Shaping a minibinder against a bacterial DUF2634 domain-containing protein

The starting design is an 83-residue helical minibinder that lays its first two helices across the strands of a bacterial DUF2634 domain-containing protein. All structures and binding outcomes here are computed predictions, not measurements.

Target: MNTTEPRYSINGEEPKLAGKRCTAFLVEHFYEDLQLINEVNVAHLCFGDQWYRLYFECGTVFWRKSERPGLAENSGRSYGLLLNDLSGMDSVVGQTVEQVTYSGTEAGDVQVTIAFTKGSSLQFAYDCEADSTRLVG

Starting design: MKRGDALYAVFSFYKRLEDAKNEEDVNLHLKFLAVNLKKKGITPEELLEFVDEFYKEGLISEETYETMKEKLTDKRLKKFMEQ

Computed backbone of the complex, before any changes:
Amino acid sequence: MNTTEPRYSINGEEPKLAGKRCTAFLVEHFYEDLQLINEVNVAHLCFGDQWYRLYFECGTVFWRKSERPGLAENSGRSYGLLLNDLSGMDSVVGQTVEQVTYSGTEAGDVQVTIAFTKGSSLQFAYDCEADSTRLVG
Amino acid sequence: MKRGDALYAVFSFYKRLEDAKNEEDVNLHLKFLAVNLKKKGITPEELLEFVDEFYKEGLISEETYETMKEKLTDKRLKKFMEQ
């Protein structure tokens, strides 16, 4: 019935990001016929000297420790995965994390917000029905 | 549309498997694959046909091809499709 309880789970070890500086941000897009199908199939974030992957399924947020991602794998095809380096986003890279918050719906939608100490934020919104994640300004 | 949905399903599922640390993770990603396939109206048998096509066309590696053939015939996937 109607409830205000969070409708999400976290798989993997949630990183302790408060006080850490973001040093890099990349997203892995998926496209087909030159159309963007999933804006953030995987988010790659570096906090301090530790890389993480962040990605989503219905009702679930995945955090994974990782290493620096490789080069973009766009083979010149009209489809596939494209690694896009967004480290020029000064609202994210160079900023110190204040907190990370999560929300979810019964439909399996999930949001993750990384708030930075100077007031900016980075937000991901996963749409379970579409199986896609977008960056929210 | 269905072909593009199938290609995305292959690429995304394979990327998730790369992070799997144990059989519990594999089981979880098979469950999510079933969820996504049901939403898109694609059966595991249809996806397997697409996987064969993708391999013939050079769109996926031999490693991806063999992995997908194994996982798409996994009895756990059939079970999750029926839920």

On binder helix 1, Tyr8 and Phe11 rest against target Phe30, while Lys15, Arg16 and Asp19 form salt bridges with target Glu28, Glu57 and Arg53, respectively. On helix 2, Leu28, His29 and Phe32 gather around target Phe62. Each design mutates the running best, initially this binder.

Problem: How does p.Arg3Glu + p.Arg16Asn + p.Asp19Asn fare?

Solution: It ranks far worse, with no reliable placement on the target. Neutral asparagines cannot keep the salt bridges to target Glu57 and Arg53, which may contribute.

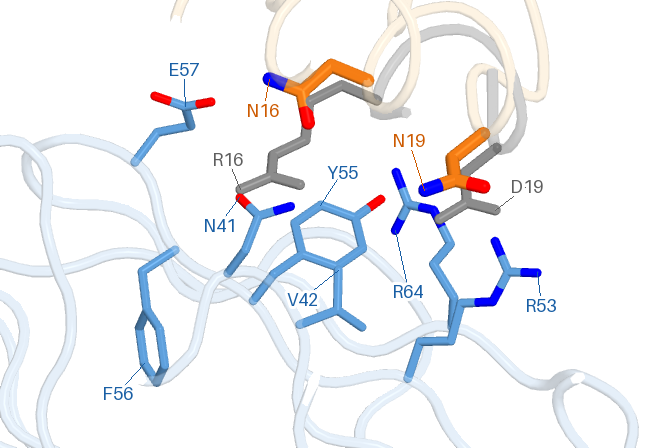
p.Arg16Asn + p.Asp19Asn overlaid on the earlier pose near target Arg53 and Glu57, with old side chains gray, new ones orange and target residues blue. Dashes in these pictures mark polar contacts in a single prediction; only those that persist from model to model count as bonds in the text.

Problem: What comes of p.Tyr8Phe + p.Arg16His + p.Asp19Glu?

Solution: The design ranks worse, and its pose is uncertain. Binder Tyr8 hydrogen-bonds to target Asn38, Asn41 and the Asp131 backbone, and phenylalanine lacks its hydroxyl. Histidine probably also weakens the pairing with target Glu57.

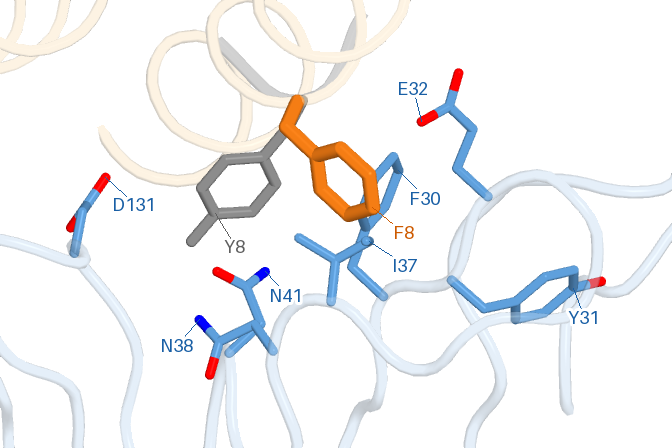
p.Tyr8Phe overlaid on the earlier pose near target Phe30, Asn38 and Asn41.

Problem: Where does p.Tyr8Lys + p.Val35Phe rank?

Solution: Far better, and both mutations enter the running best. Binder Lys8 gives up the bonds to target Asn38 and Asn41, but lies along Phe30, Ile37 and Asp131 and hydrogen-bonds to the Ala130 and Asp131 backbone. Where binder Val35 only grazes target Cys58, the larger Phe35 settles against Cys58 and Cys128. Either mutation could drive the gain.

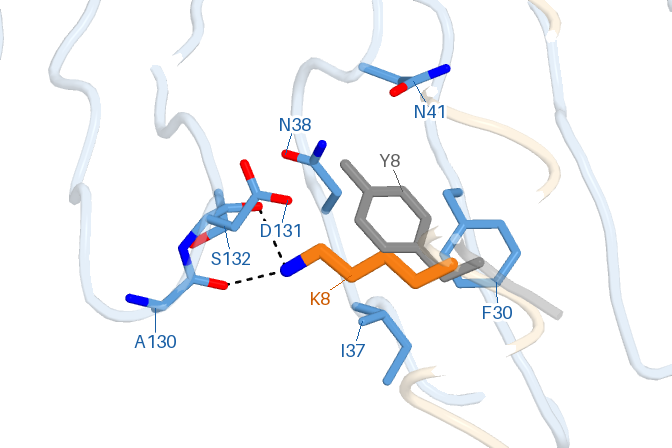
p.Tyr8Lys beside target Phe30, Ile37, Ala130 and Asp131.

Problem: What does p.Leu7Asp + p.Leu59Phe do?

Solution: This pair ranks far worse. Binder Leu7 covers target Phe30 and Tyr79, whereas Asp7 puts a negative charge near target Glu32. Lost packing and repulsion plausibly outweigh the new ring's contacts with target Arg77 and Tyr79.

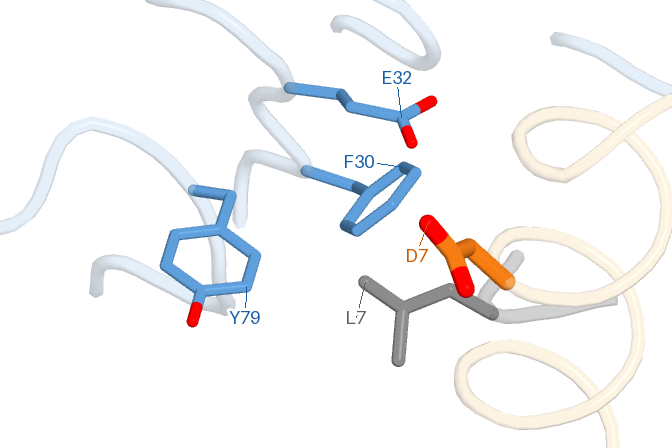
p.Leu7Asp with target Phe30, Glu32 and Tyr79.

Problem: How does p.Leu7Gln + p.Lys40Val compare?

Solution: It ranks far worse. Binder Gln7 still meets target Phe30 and Tyr79, and position 40 has no lasting contact either way. A polar amide may suit those rings poorly, but the contacts leave the cause open.

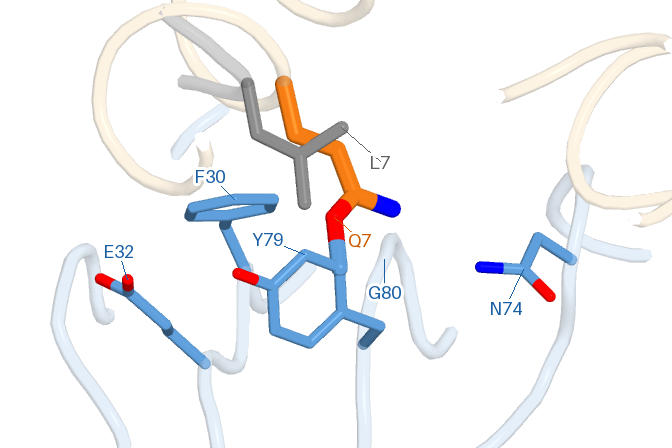
p.Leu7Gln near target Phe30 and Tyr79.

Problem: What follows from p.Lys15Arg + p.Asp25Gln + p.Phe35Tyr?

Solution: The result ranks worse. Binder Arg15 keeps the salt bridge to target Glu28 but loses lysine's bridge to Glu73 and contact with Leu81, perhaps because its broader tip fits less well. Binder Tyr35 retains both cysteine contacts, and position 25 stays peripheral.

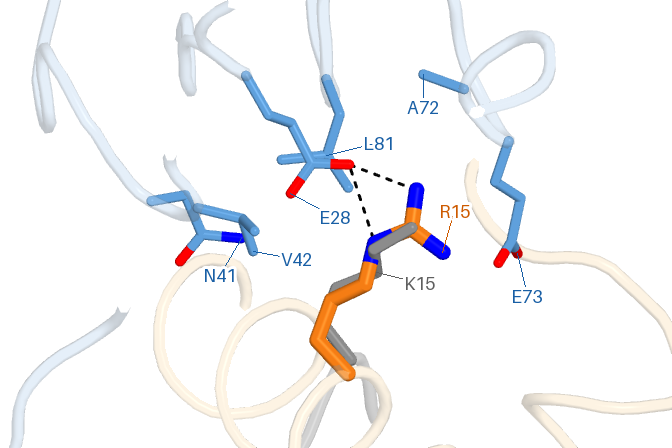
p.Lys15Arg among target Glu28, Val42, Glu73 and Leu81.

Problem: What is the effect of p.Glu66Lys?

Solution: It ranks better and is carried forward. Neither side chain at this helix 4 position steadily touches the target, so direct contacts do not explain the gain. Reversing the charge might complement the acidic target at a distance.

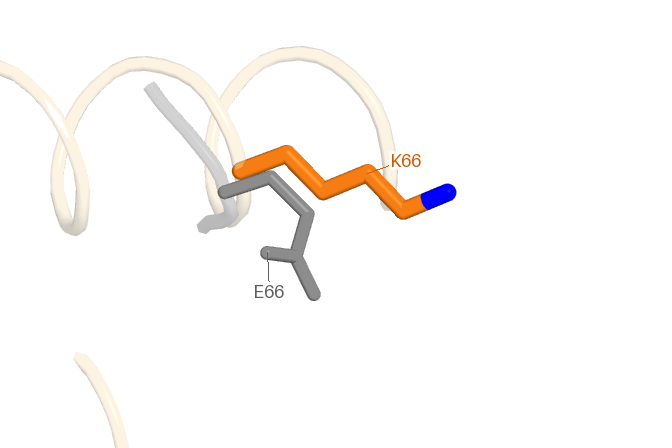
p.Glu66Lys, with no target residue close enough to draw.

Problem: How does p.Lys71Tyr + p.Lys79Glu fare?

Solution: This design ranks worse, although binder Phe32 gains contact with target Cys58. The mutations lie off the interface, in helices 4 and 5, and lost positive charge is only a possible explanation.

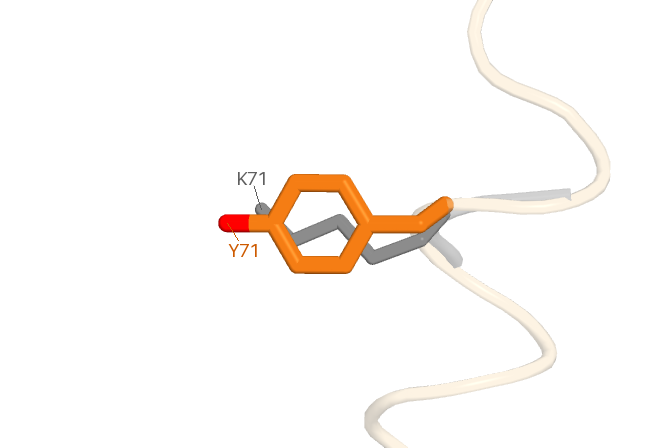
p.Lys71Tyr, with no target residue nearby.

Problem: What about p.Leu47Phe + p.Lys71Tyr + p.Lys79Glu?

Solution: Together they rank far worse. Position 47 in helix 3 makes no stable target contact, yet binder Lys15 loses its packing against target Glu28 and Val42. The added bulk may shift the helices.

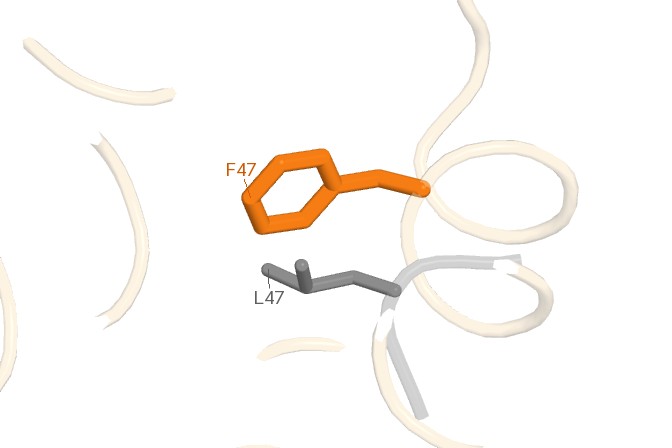
p.Leu47Phe, with no target residue in drawing range.

Problem: Where does p.Gly4Asn + p.Leu7Val + p.Arg16His land?

Solution: It ranks far worse. Binder Asn4 reaches target Glu32, and Val7 keeps leucine's partners. Binder His16 trades the salt bridge to target Glu57 for a hydrogen bond, while Lys15 loses its bridge to target Glu28. Weaker charge pairing may contribute, though no mutation is isolated.

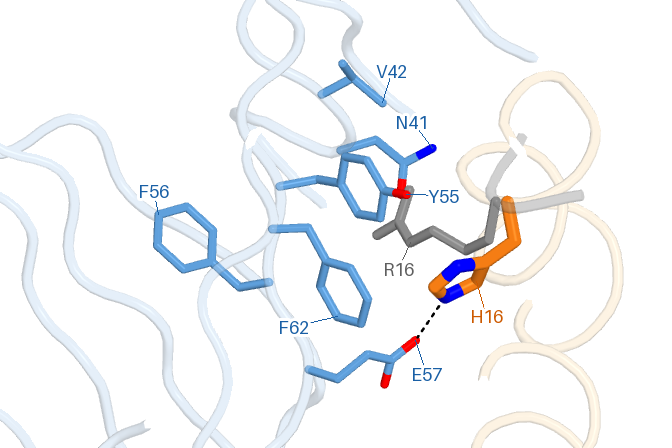
p.Arg16His beside target Tyr55, Glu57 and Phe62.

Problem: What does p.Leu47Phe do alone?

Solution: By itself it ranks far worse. Binder Phe47 stays off the interface, and Lys15 again loses its packing against target Glu28 and Val42, suggesting an effect passed through the fold.

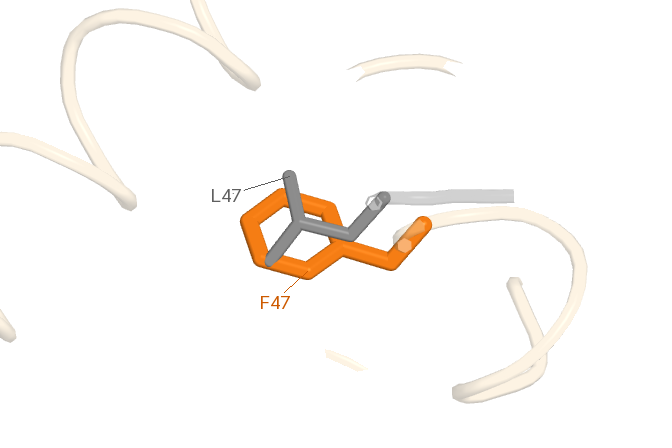
p.Leu47Phe, with no target residue close by.

Problem: How does p.Lys8Glu + p.Leu28Arg + p.Lys39Met compare?

Solution: It ranks far worse and yields no dependable pose. In the running best, binder Lys8 and Lys39 hydrogen-bond to the target backbone from Cys128 to Asp131, and Leu28 leans on target Phe62. Glutamate and methionine side chains cannot donate such bonds, and arginine brings charge to a nonpolar contact, so any of these could matter.

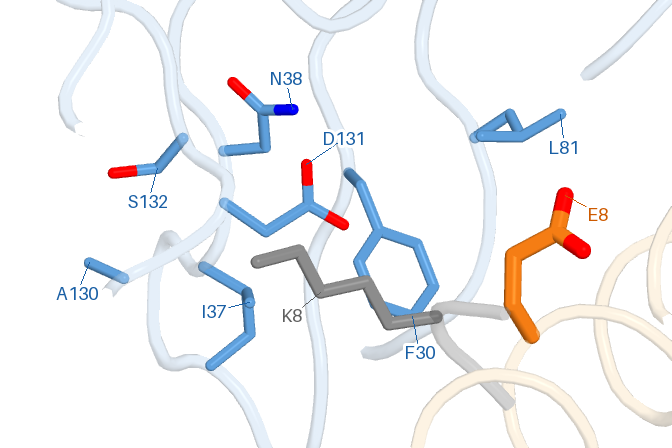
p.Lys8Glu with target Phe30, Ala130 and Asp131.

Problem: What comes of p.Leu7Met + p.Leu59Arg?

Solution: The ranking is about level, so the running best stands. Binder Met7 stays nonpolar but only brushes target Phe30. In the binder loop, Arg59 keeps contact with target Tyr79 and loses a backbone bond to Asn74. New contacts, including binder Asn36 with target Asp131, may compensate.

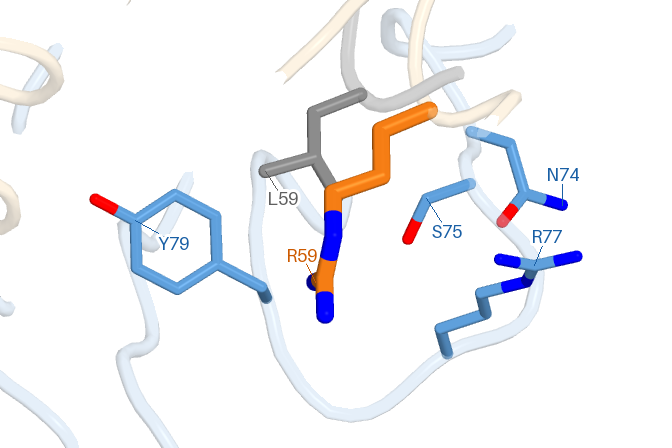
p.Leu59Arg near target Asn74, Arg77 and Tyr79.

Problem: Where does p.Lys8His + p.Arg16Ser + p.Asp19Ser rank?

Solution: About the same, and it is not kept. Binder His8 preserves contact with target Phe30 and the bond to the Asp131 backbone. The serines replace salt bridges with hydrogen bonds to target Glu57 and Arg53, and binder Lys15 loses its bridge to target Glu28. These bridges thus seem dispensable in some combinations, so their loss cannot fully explain earlier declines.

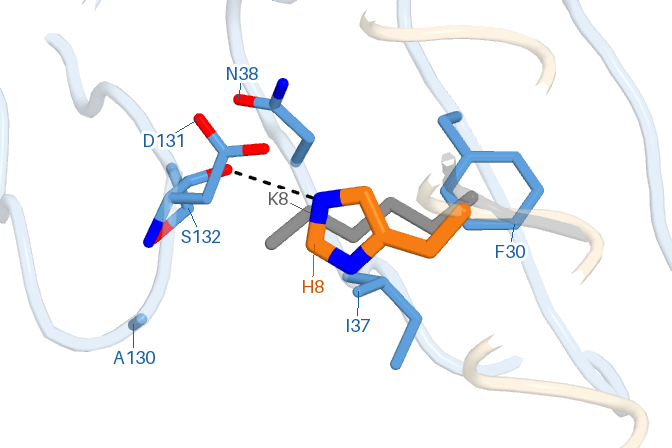
p.Lys8His beside target Phe30, Ile37 and Asp131.

Problem: What follows from p.Arg3Lys + p.Leu47Phe + p.Asp74Glu?

Solution: The combination ranks better and becomes the running best. None of the new side chains holds a target contact, but binder Arg16 gains a hydrogen bond to the target Phe56 backbone, and binder Asn36 one to target Asp131. Since Phe47 alone ranks far worse, its effect appears to depend on its companions, for reasons the contacts do not reveal.

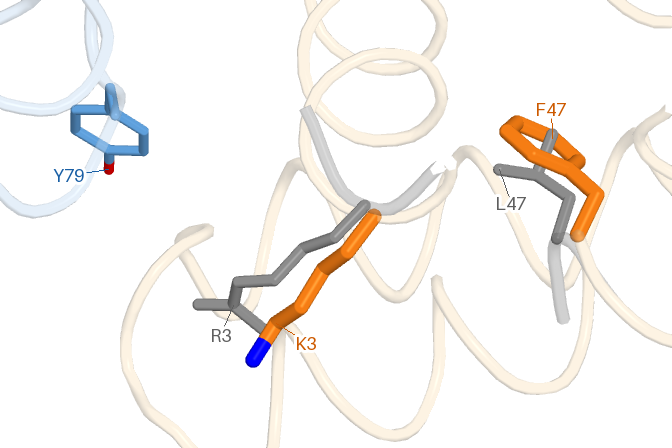
p.Arg3Lys + p.Leu47Phe with target Tyr79.

Problem: How does p.Phe32Ala + p.Leu59Gln + p.Ser61Leu fare?

Solution: It ranks worse. Binder Phe32 spans target Glu57 and Phe62, while alanine reaches only Glu57. Binder Arg16 and Asn36 also lose their bonds to that glutamate. The ring may support this network, although the loop mutations, near target Tyr79 and Glu73, could share responsibility.

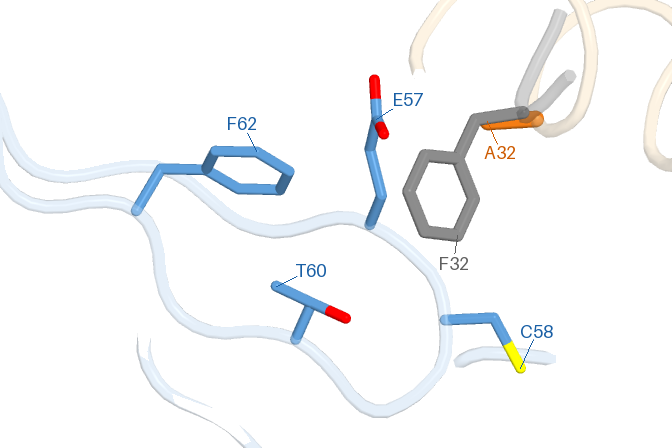
p.Phe32Ala facing target Glu57 and Phe62.

Problem: What is the effect of p.Asn36His?

Solution: Histidine ranks worse. Like asparagine, it hydrogen-bonds to target Glu57 and Asp131, so the contacts offer no explanation.

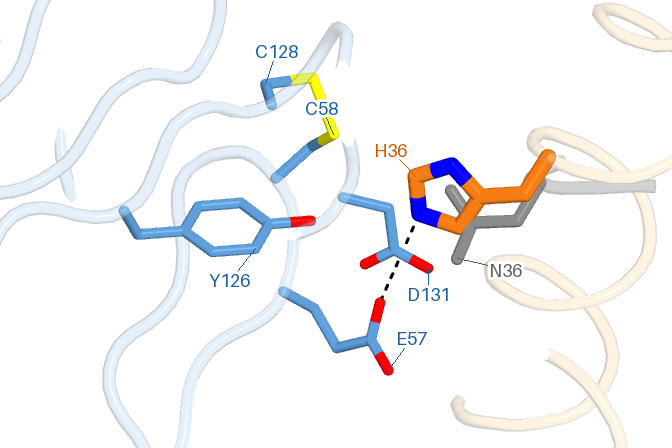
p.Asn36His near target Glu57 and Asp131.

The overall best design carries p.Arg3Lys + p.Tyr8Lys + p.Val35Phe + p.Leu47Phe + p.Glu66Lys + p.Asp74Glu. It ranks far better than the start, with a confidently predicted interface.

Final design: MKKGDALKAVFSFYKRLEDAKNEEDVNLHLKFLAFNLKKKGITPEEFLEFVDEFYKEGLISEETYKTMKEKLTEKRLKKFMEQ

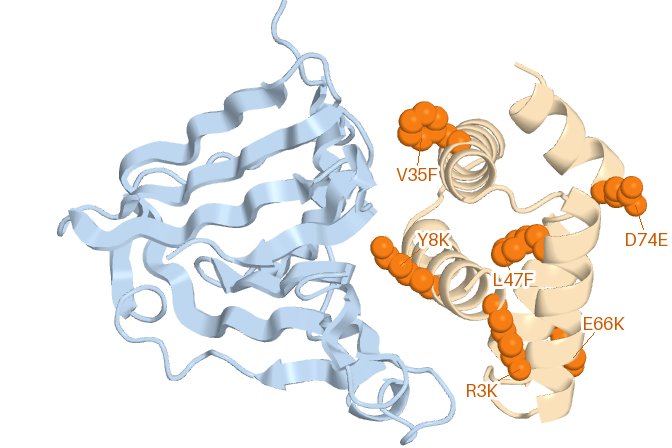
The final complex, target pale blue and binder pale orange, with side chains that differ from the start as orange spheres.

On binder helix 1, the predictions favor nonpolar Leu7 and Phe11 against target Phe30, and a hydrogen-bond donor such as Lys8 reaching the target backbone at Asp131. Binder Lys15 and Arg16 pair with target Glu28 and Glu57, and binder Glu18 and Asp19 with target Arg53, though serines at 16 and 19 are tolerated alongside His8.

On helix 2, they favor Leu28, His29 and Phe32 around target Phe62, Phe35 against target Cys58 and Cys128, Asn36 linking target Glu57 and Asp131, and Lys39 bonding to the target backbone. Away from the interface, lysine is preferred to glutamate at 66.

The predictions discourage His36, and Phe47 on its own. Less certainly, because these mutations come in groups, they also discourage polar or acidic residues at binder position 7, glutamate at 8 and removing the ring at 32.